The starting design was a 94-residue minibinder whose two helices lay along a helical surface of Rab GTPase-binding effector protein 1. All structures and outcomes described here were computed, and none was measured.

Target sequence: MKDKQELEDFIEKSTEDSSHQTSALVLRAQASEILVEELQQSFSQAKRDVQEQMAVLMQARGQVSEELVRLQKDNDRLQGKHNLHVSFQQAEDFILPDTTEVLRELIVKYRENIIHVRTAADHMEEKLKAEKLFLKEQIQAEQCLKRS

Starting binder sequence: SMLEEVEEEVEELEELYKAIKRSFEAMVKDVRERLKELKEEAAEGGEGLDEKIEKFERYSNRSFKEIEESLKDLKKALKEVKEALKKLIEAEAS

The modelled interface was long and largely hydrophobic. Near the turn between the binder's helices, its Leu38, Leu49 and Ile53 rested on target Val36, and its Glu41 and Glu44 formed salt bridges with target Arg28. Further along, binder Met27, Val31, Phe56, Tyr59 and Phe64 surrounded target Phe43. Target Met54, Leu57, Arg61 and Leu68 continued the contact surface toward the binder's termini, where its first helix also met target Ile107, Tyr110 and Ile114.

Each candidate was made from the best design so far, termed the reference, and compared with it. Mutations always refer to the binder.

## Candidate 1: L13A and E41D

After L13A and E41D, the binder was predicted to hold the target far more loosely than the reference, and no reliable pose emerged. In the first helix, Leu13 had touched target Leu57, Ala60, Arg61, Val64 and Ile114, while Glu41 had paired with target Arg28 and Lys146. Both side chains became shorter, so lost packing or a carboxylate drawn out of reach could have been responsible.

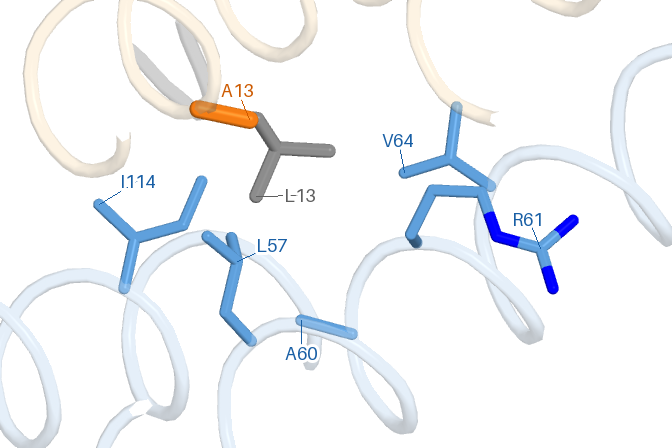
L13A laid onto the earlier pose near target Leu57, Arg61 and Val64, with the old side chain gray, the new one orange and target residues blue. Throughout, dashed lines are the polar contacts of just the one model drawn; a bond that most other predictions lack is treated as absent in the text.

## Candidate 2: E9I and F56H

The computed effect of E9I with F56H was strongly unfavorable for binding. Glu9 had lain against target Val64, Tyr110 and Ile114, and Phe56, in the second helix, against target Leu39, Gln40 and Phe43. The candidate could not be placed with confidence, but a smaller, polar histidine ring plausibly suited that mostly nonpolar patch poorly.

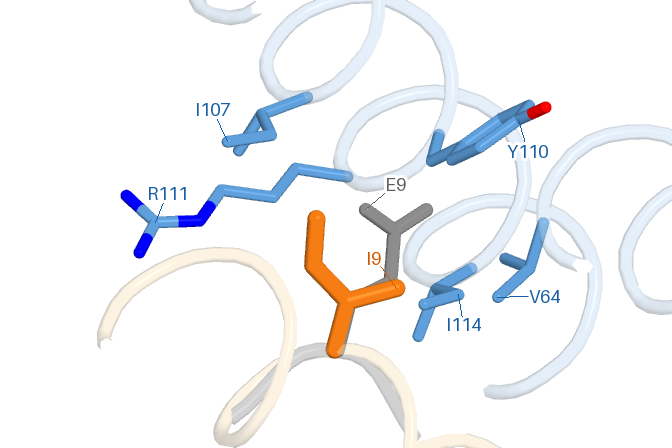
E9I laid onto the earlier pose near target Val64, Tyr110 and Ile114.

## Candidate 3: M27R and S60A

The modelled complex suggested that M27R and S60A tightened binding. Arg27 kept methionine's contact with target Ala46 and exchanged packing on target Phe43 for a hydrogen bond to target Ser42. Ala60 touched target Phe43 as serine had, but without a hydroxyl, and alanine generally favors helices. Either mutation may have helped, and both were carried into the new reference.

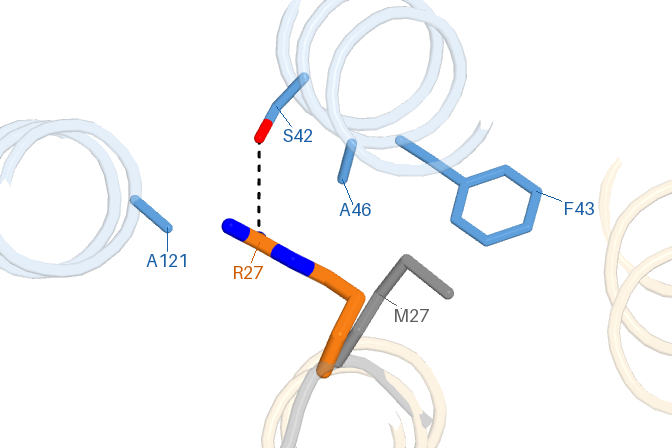
M27R, with the old binder laid onto the new pose, beside target Ser42, Phe43 and Ala46.

## Candidate 4: F56V and S70G

For F56V with S70G, predicted binding was much lower, and the pose shifted. Val56 retained target Gln40 but no longer reached target Leu39 or Phe43, while Gly70 only grazed target Met54, on which serine had rested. Both mutations removed packing, and glycine may also have destabilized the second helix.

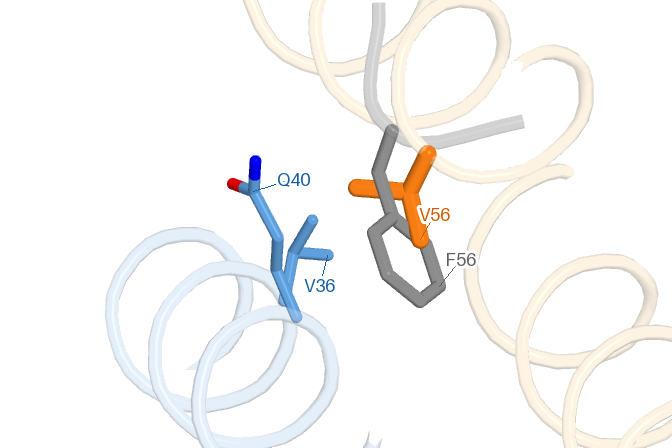
F56V, with the old binder laid onto the new pose, beside target Val36 and Gln40.

## Candidate 5: D30Y and V81I

With D30Y and V81I, the binder's modelled hold loosened sharply. Tyr30 replaced an aspartate lying near the like charge of target Glu125 and packed against target Leu39 and Leu128, an apparent local gain. Ile81 still touched target Arg61, but binder Ala77, Leu78 and Leu88 each lost a contact. The bulkier branched side chain may have unseated that stretch of the second helix.

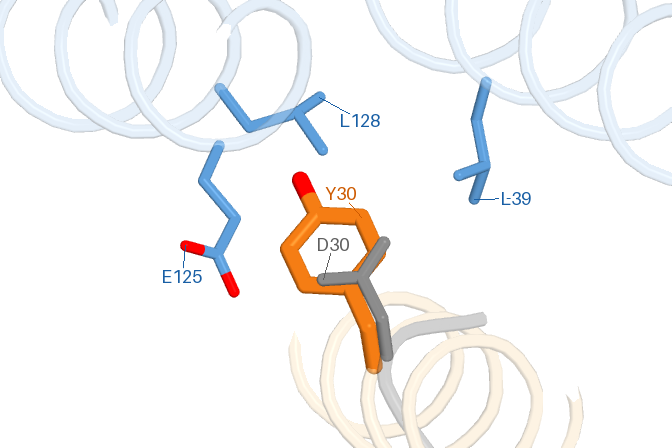
D30Y with target Leu39, Glu125 and Leu128.

## Candidate 6: E9D and R27A

Given E9D and R27A, affinity was expected to fall steeply, and the pose became uncertain. In this reference, Glu9 had reached target Thr100 and Leu103, and Arg27 had engaged target Ser42 and Ala46. Both replacements were probably too short to preserve these contacts.

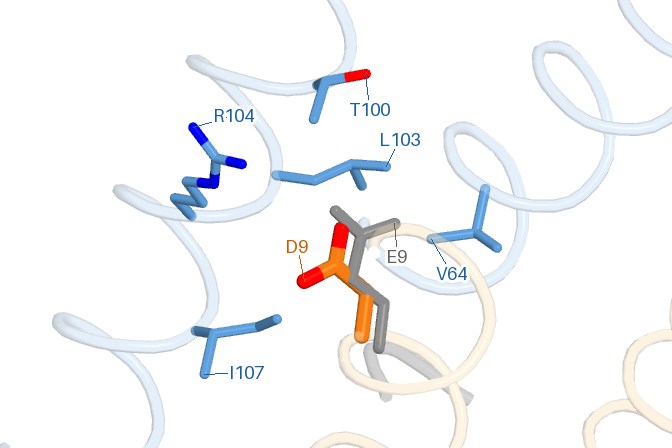
E9D with target Thr100, Leu103 and Ile107.

## Candidate 7: E15D and S63E

After E15D and S63E, the predicted grip was far weaker than that of the reference, with no dependable pose. Glu15 had made no lasting target contact, whereas Ser63 had sat against target Phe43 and hydrogen-bonded to target Lys47. Glutamate might pair with that lysine, but it may have been too large and charged beside the ring. Aspartate at position 15 could also have weakened the helix.

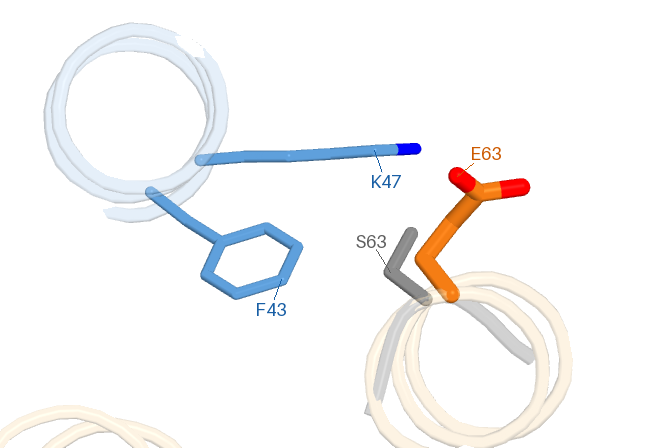
S63E laid onto the earlier pose near target Phe43 and Lys47.

## Candidate 8: L13M and L74W

L13M with L74W was computed to be highly unfavorable for binding. Met13 gave up target Leu57 and Ile107 and picked up target Val64. Trp74 hydrogen-bonded to the backbone of target Leu57 and reached target Arg61, but lost leucine's contact with target Met54. Binder Ser70 also left that methionine, suggesting that the large indole disrupted the local fit.

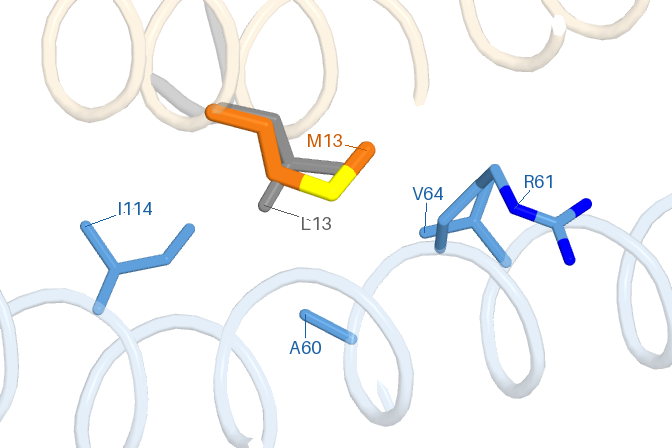
L13M, with the old binder laid onto the new pose, beside target Ala60, Arg61 and Val64.

## Candidate 9: Y59D and A84W

The model indicated that Y59D and A84W loosened binding. Where alanine had only brushed target Leu68, Trp84 covered target Ser65, Leu68 and Val69 and hydrogen-bonded to target Gln72. Asp59, however, abandoned tyrosine's packing on target Phe43, and salt bridges to target Glu37 and Lys47 disappeared. These losses apparently outweighed the added surface.

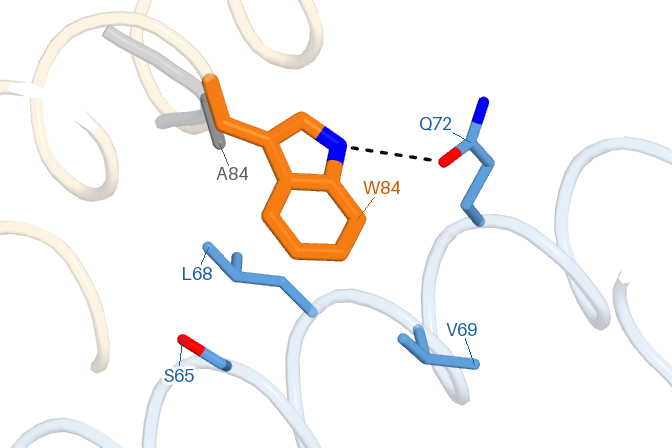
A84W with target Ser65, Leu68, Val69 and Gln72.

## Candidate 10: I20F and L78Q

For I20F with L78Q, computed binding was far lower, and no trustworthy arrangement was found. Ile20 had fitted among target Gln53, Tyr110 and Ile114, and Leu78 had lain against target Arg61. A rigid ring may have crowded the first site, while glutamine made the second more polar.

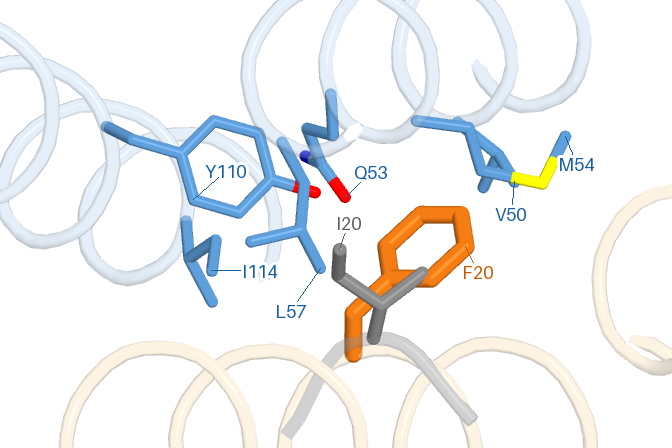
I20F laid onto the earlier pose near target Gln53, Tyr110 and Ile114.

## Candidate 11: L13N and S70R

With L13N and S70R, the predicted hold tightened. Asn13 kept only target Leu57 from leucine's broad contact patch, and the first helix lost several other contacts, although binder Val6 gained target Glu67. Arg70 packed on target Met54, perhaps covering it better than serine with its long aliphatic stem. The contacts did not readily explain the gain, but they implied that extensive packing at position 13 was dispensable. Both mutations entered the reference.

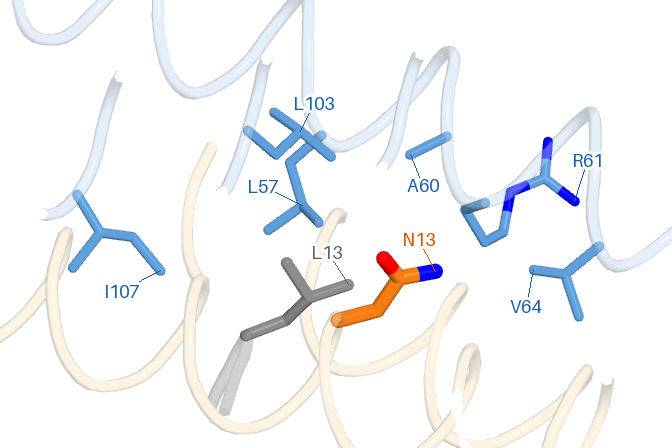
L13N with target Leu57, Ala60, Arg61 and Ile107.

## Candidate 12: L16I and S23E

Following L16I and S23E, affinity was expected to drop considerably, and the binder moved on the target. Leu16 had packed against target Leu57, which Ile16 scarcely reached. Neither residue at position 23 made a steady target contact. Isoleucine's branching near the backbone may have spoiled the fit, though an indirect effect of Glu23 remained possible.

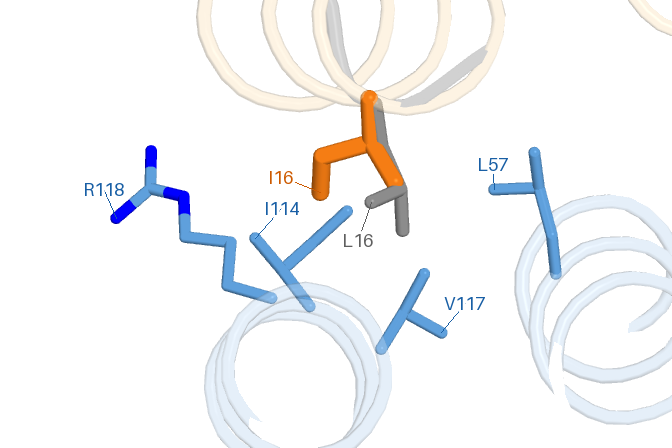
L16I, with the old binder laid onto the new pose, beside target Leu57, Ile114 and Val117.

## Candidate 13: E41T and R70F

After E41T and R70F, the binder was predicted to cling far less tightly than the reference, and its placement was unresolved. Threonine could not reproduce the salt bridge from Glu41 to target Arg28. Phenylalanine, although hydrophobic, may have lacked the flexibility with which Arg70 lay over target Met54.

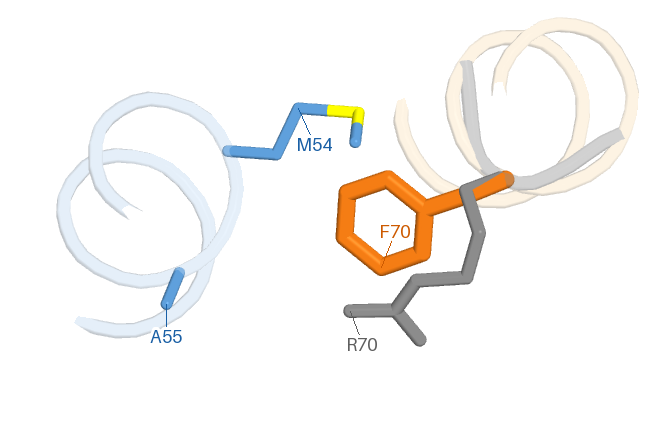
R70F laid onto the earlier pose near target Met54 and Ala55.

## Candidate 14: L35M and Y59D

The predicted effect of L35M with Y59D was markedly unfavorable. Binder Met35 made only marginal contact with target Leu39, where leucine had packed. Asp59 lost both tyrosine's contact with target Phe43 and its hydrogen bond to target Lys47. Y59D had now accompanied a decline with different partners, which pointed to the tyrosine's value without isolating it.

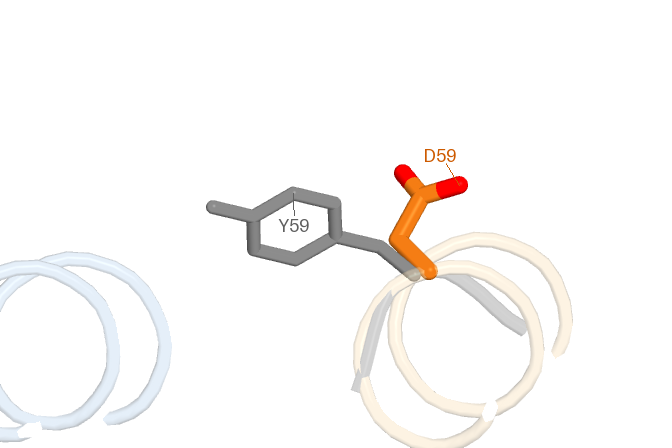
Y59D, with the old binder laid onto the new pose and no target residue close enough to be drawn.

## Candidate 15: I20Y and L85I

Modelling suggested that I20Y and L85I greatly loosened binding, leaving no credible pose. Ile20 had touched target Gln53 and Leu57, and Leu85 had rested on target Leu68. As with phenylalanine, an aromatic ring at position 20 may have been too bulky, although the altered branching at position 85 could have contributed.

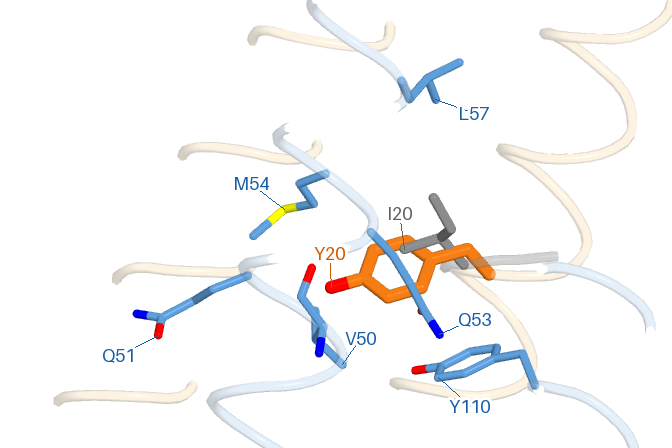
I20Y laid onto the earlier pose near target Gln53, Met54 and Leu57.

## Candidate 16: V6E and L35Q

For V6E with L35Q, predicted binding was drastically lower, and the complex could not be modelled reliably. Val6 had packed on target Glu67 and Leu68, so glutamate risked placing like charges together. Glutamine at binder position 35 offered a polar amide to target Leu39, probably a poor substitute for leucine.

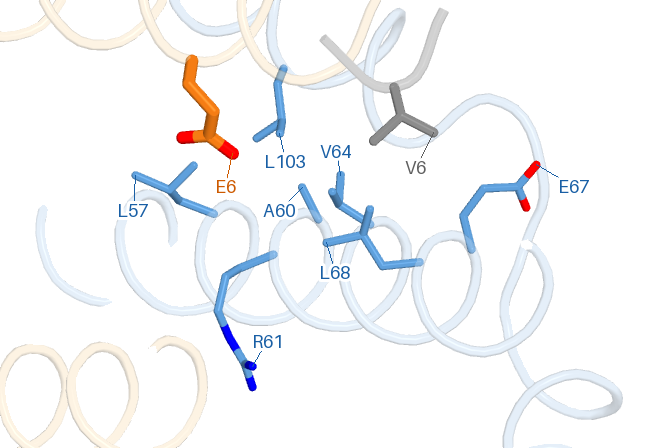
V6E laid onto the earlier pose near target Val64, Glu67 and Leu68.

## Candidate 17: R27M and V81N

With R27M and V81N, the computed hold tightened. The restored Met27 gave up the hydrogen bond to target Ser42 and regained target Phe43, which binder Val31 now also touched. Valine at position 81 had packed on target Arg61 and Val64, whereas Asn81 hydrogen-bonded to the Arg61 backbone and contacted target Ser65 and Leu68. A compact polar group may have suited this site better than the isoleucine tried earlier. Both mutations were carried forward, and the reversion showed that Arg27 was not essential to a favorable prediction.

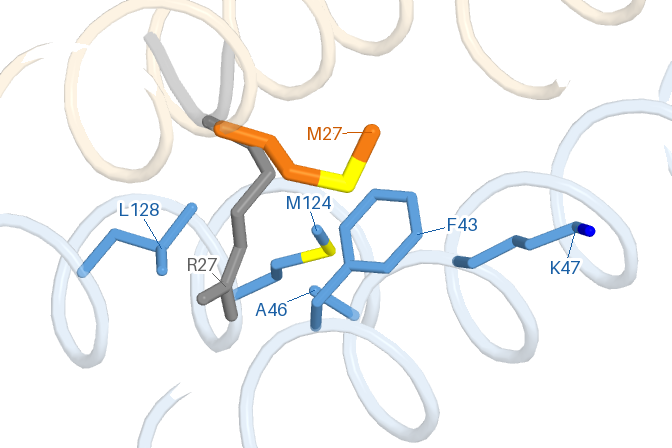
R27M, with the old binder laid onto the new pose, beside target Phe43 and Ala46.

## Candidate 18: L49F and A60R

Given L49F and A60R, affinity was expected to stay about the same. Phe49 kept target Ser32 and Glu33 and added target Val36, while Arg60 touched target Phe43 as alanine had. A salt bridge to target Lys47 appeared, but one to target Arg28 and the hydrogen bond from binder Tyr59 were lost. Gains and losses may have cancelled, and the reference was retained.

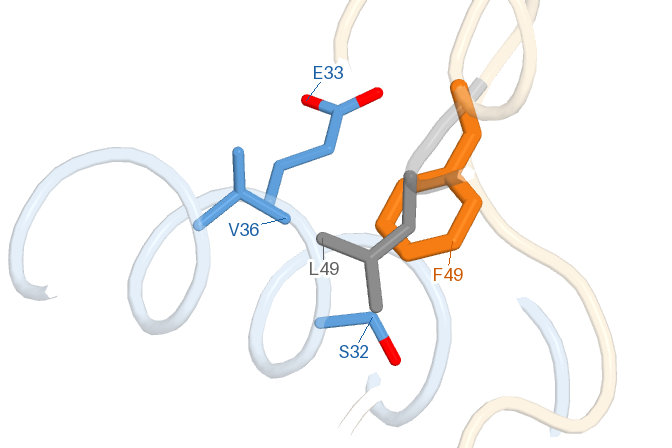
L49F with target Ser32, Glu33 and Val36.

## The resulting design and the target's preferences

Candidate 17 was the best design overall, with a confidently modelled interface and far better predicted binding than the start. It differed from the starting design by L13N, S60A, S70R and V81N.

Final binder sequence: SMLEEVEEEVEENEELYKAIKRSFEAMVKDVRERLKELKEEAAEGGEGLDEKIEKFERYANRSFKEIEERLKDLKKALKENKEALKKLIEAEAS

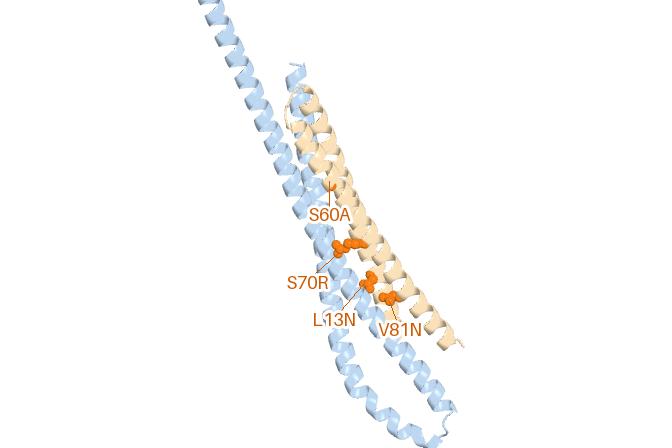
The whole final complex, with the target pale blue, the binder pale orange and side chains that differ from the start shown as orange spheres.

Because mutations came in pairs, preferences at single positions remained inferences. The predictions favored enclosing target Phe43 with the binder's aromatic Phe56 and Tyr59, its small Ser63 and a long side chain at position 27, methionine in the best design. Binder position 60 appeared to accept either alanine or arginine. Along target Leu39, Met54, Leu57 and Leu68, the predictions favored closely fitting aliphatic residues: Val6, Leu16, Ile20, Leu35, Leu74 and Leu85 of the binder.

Polar residues were favored at particular binder positions: full-length glutamates at 9 and 41, the latter paired with target Arg28, asparagine at 13 beside target Leu57, flexible arginine at 70 over target Met54, and asparagine at 81 bonded to the backbone of target Arg61.

The predictions argued against shrinking binder residues 56 and 59, introducing acids at 6, 59 or 63, and placing aromatic rings at 20, 70 or 74. Large side chains that added contacts often came with losses elsewhere, and the models favored preserving the fit along the whole length of both helices.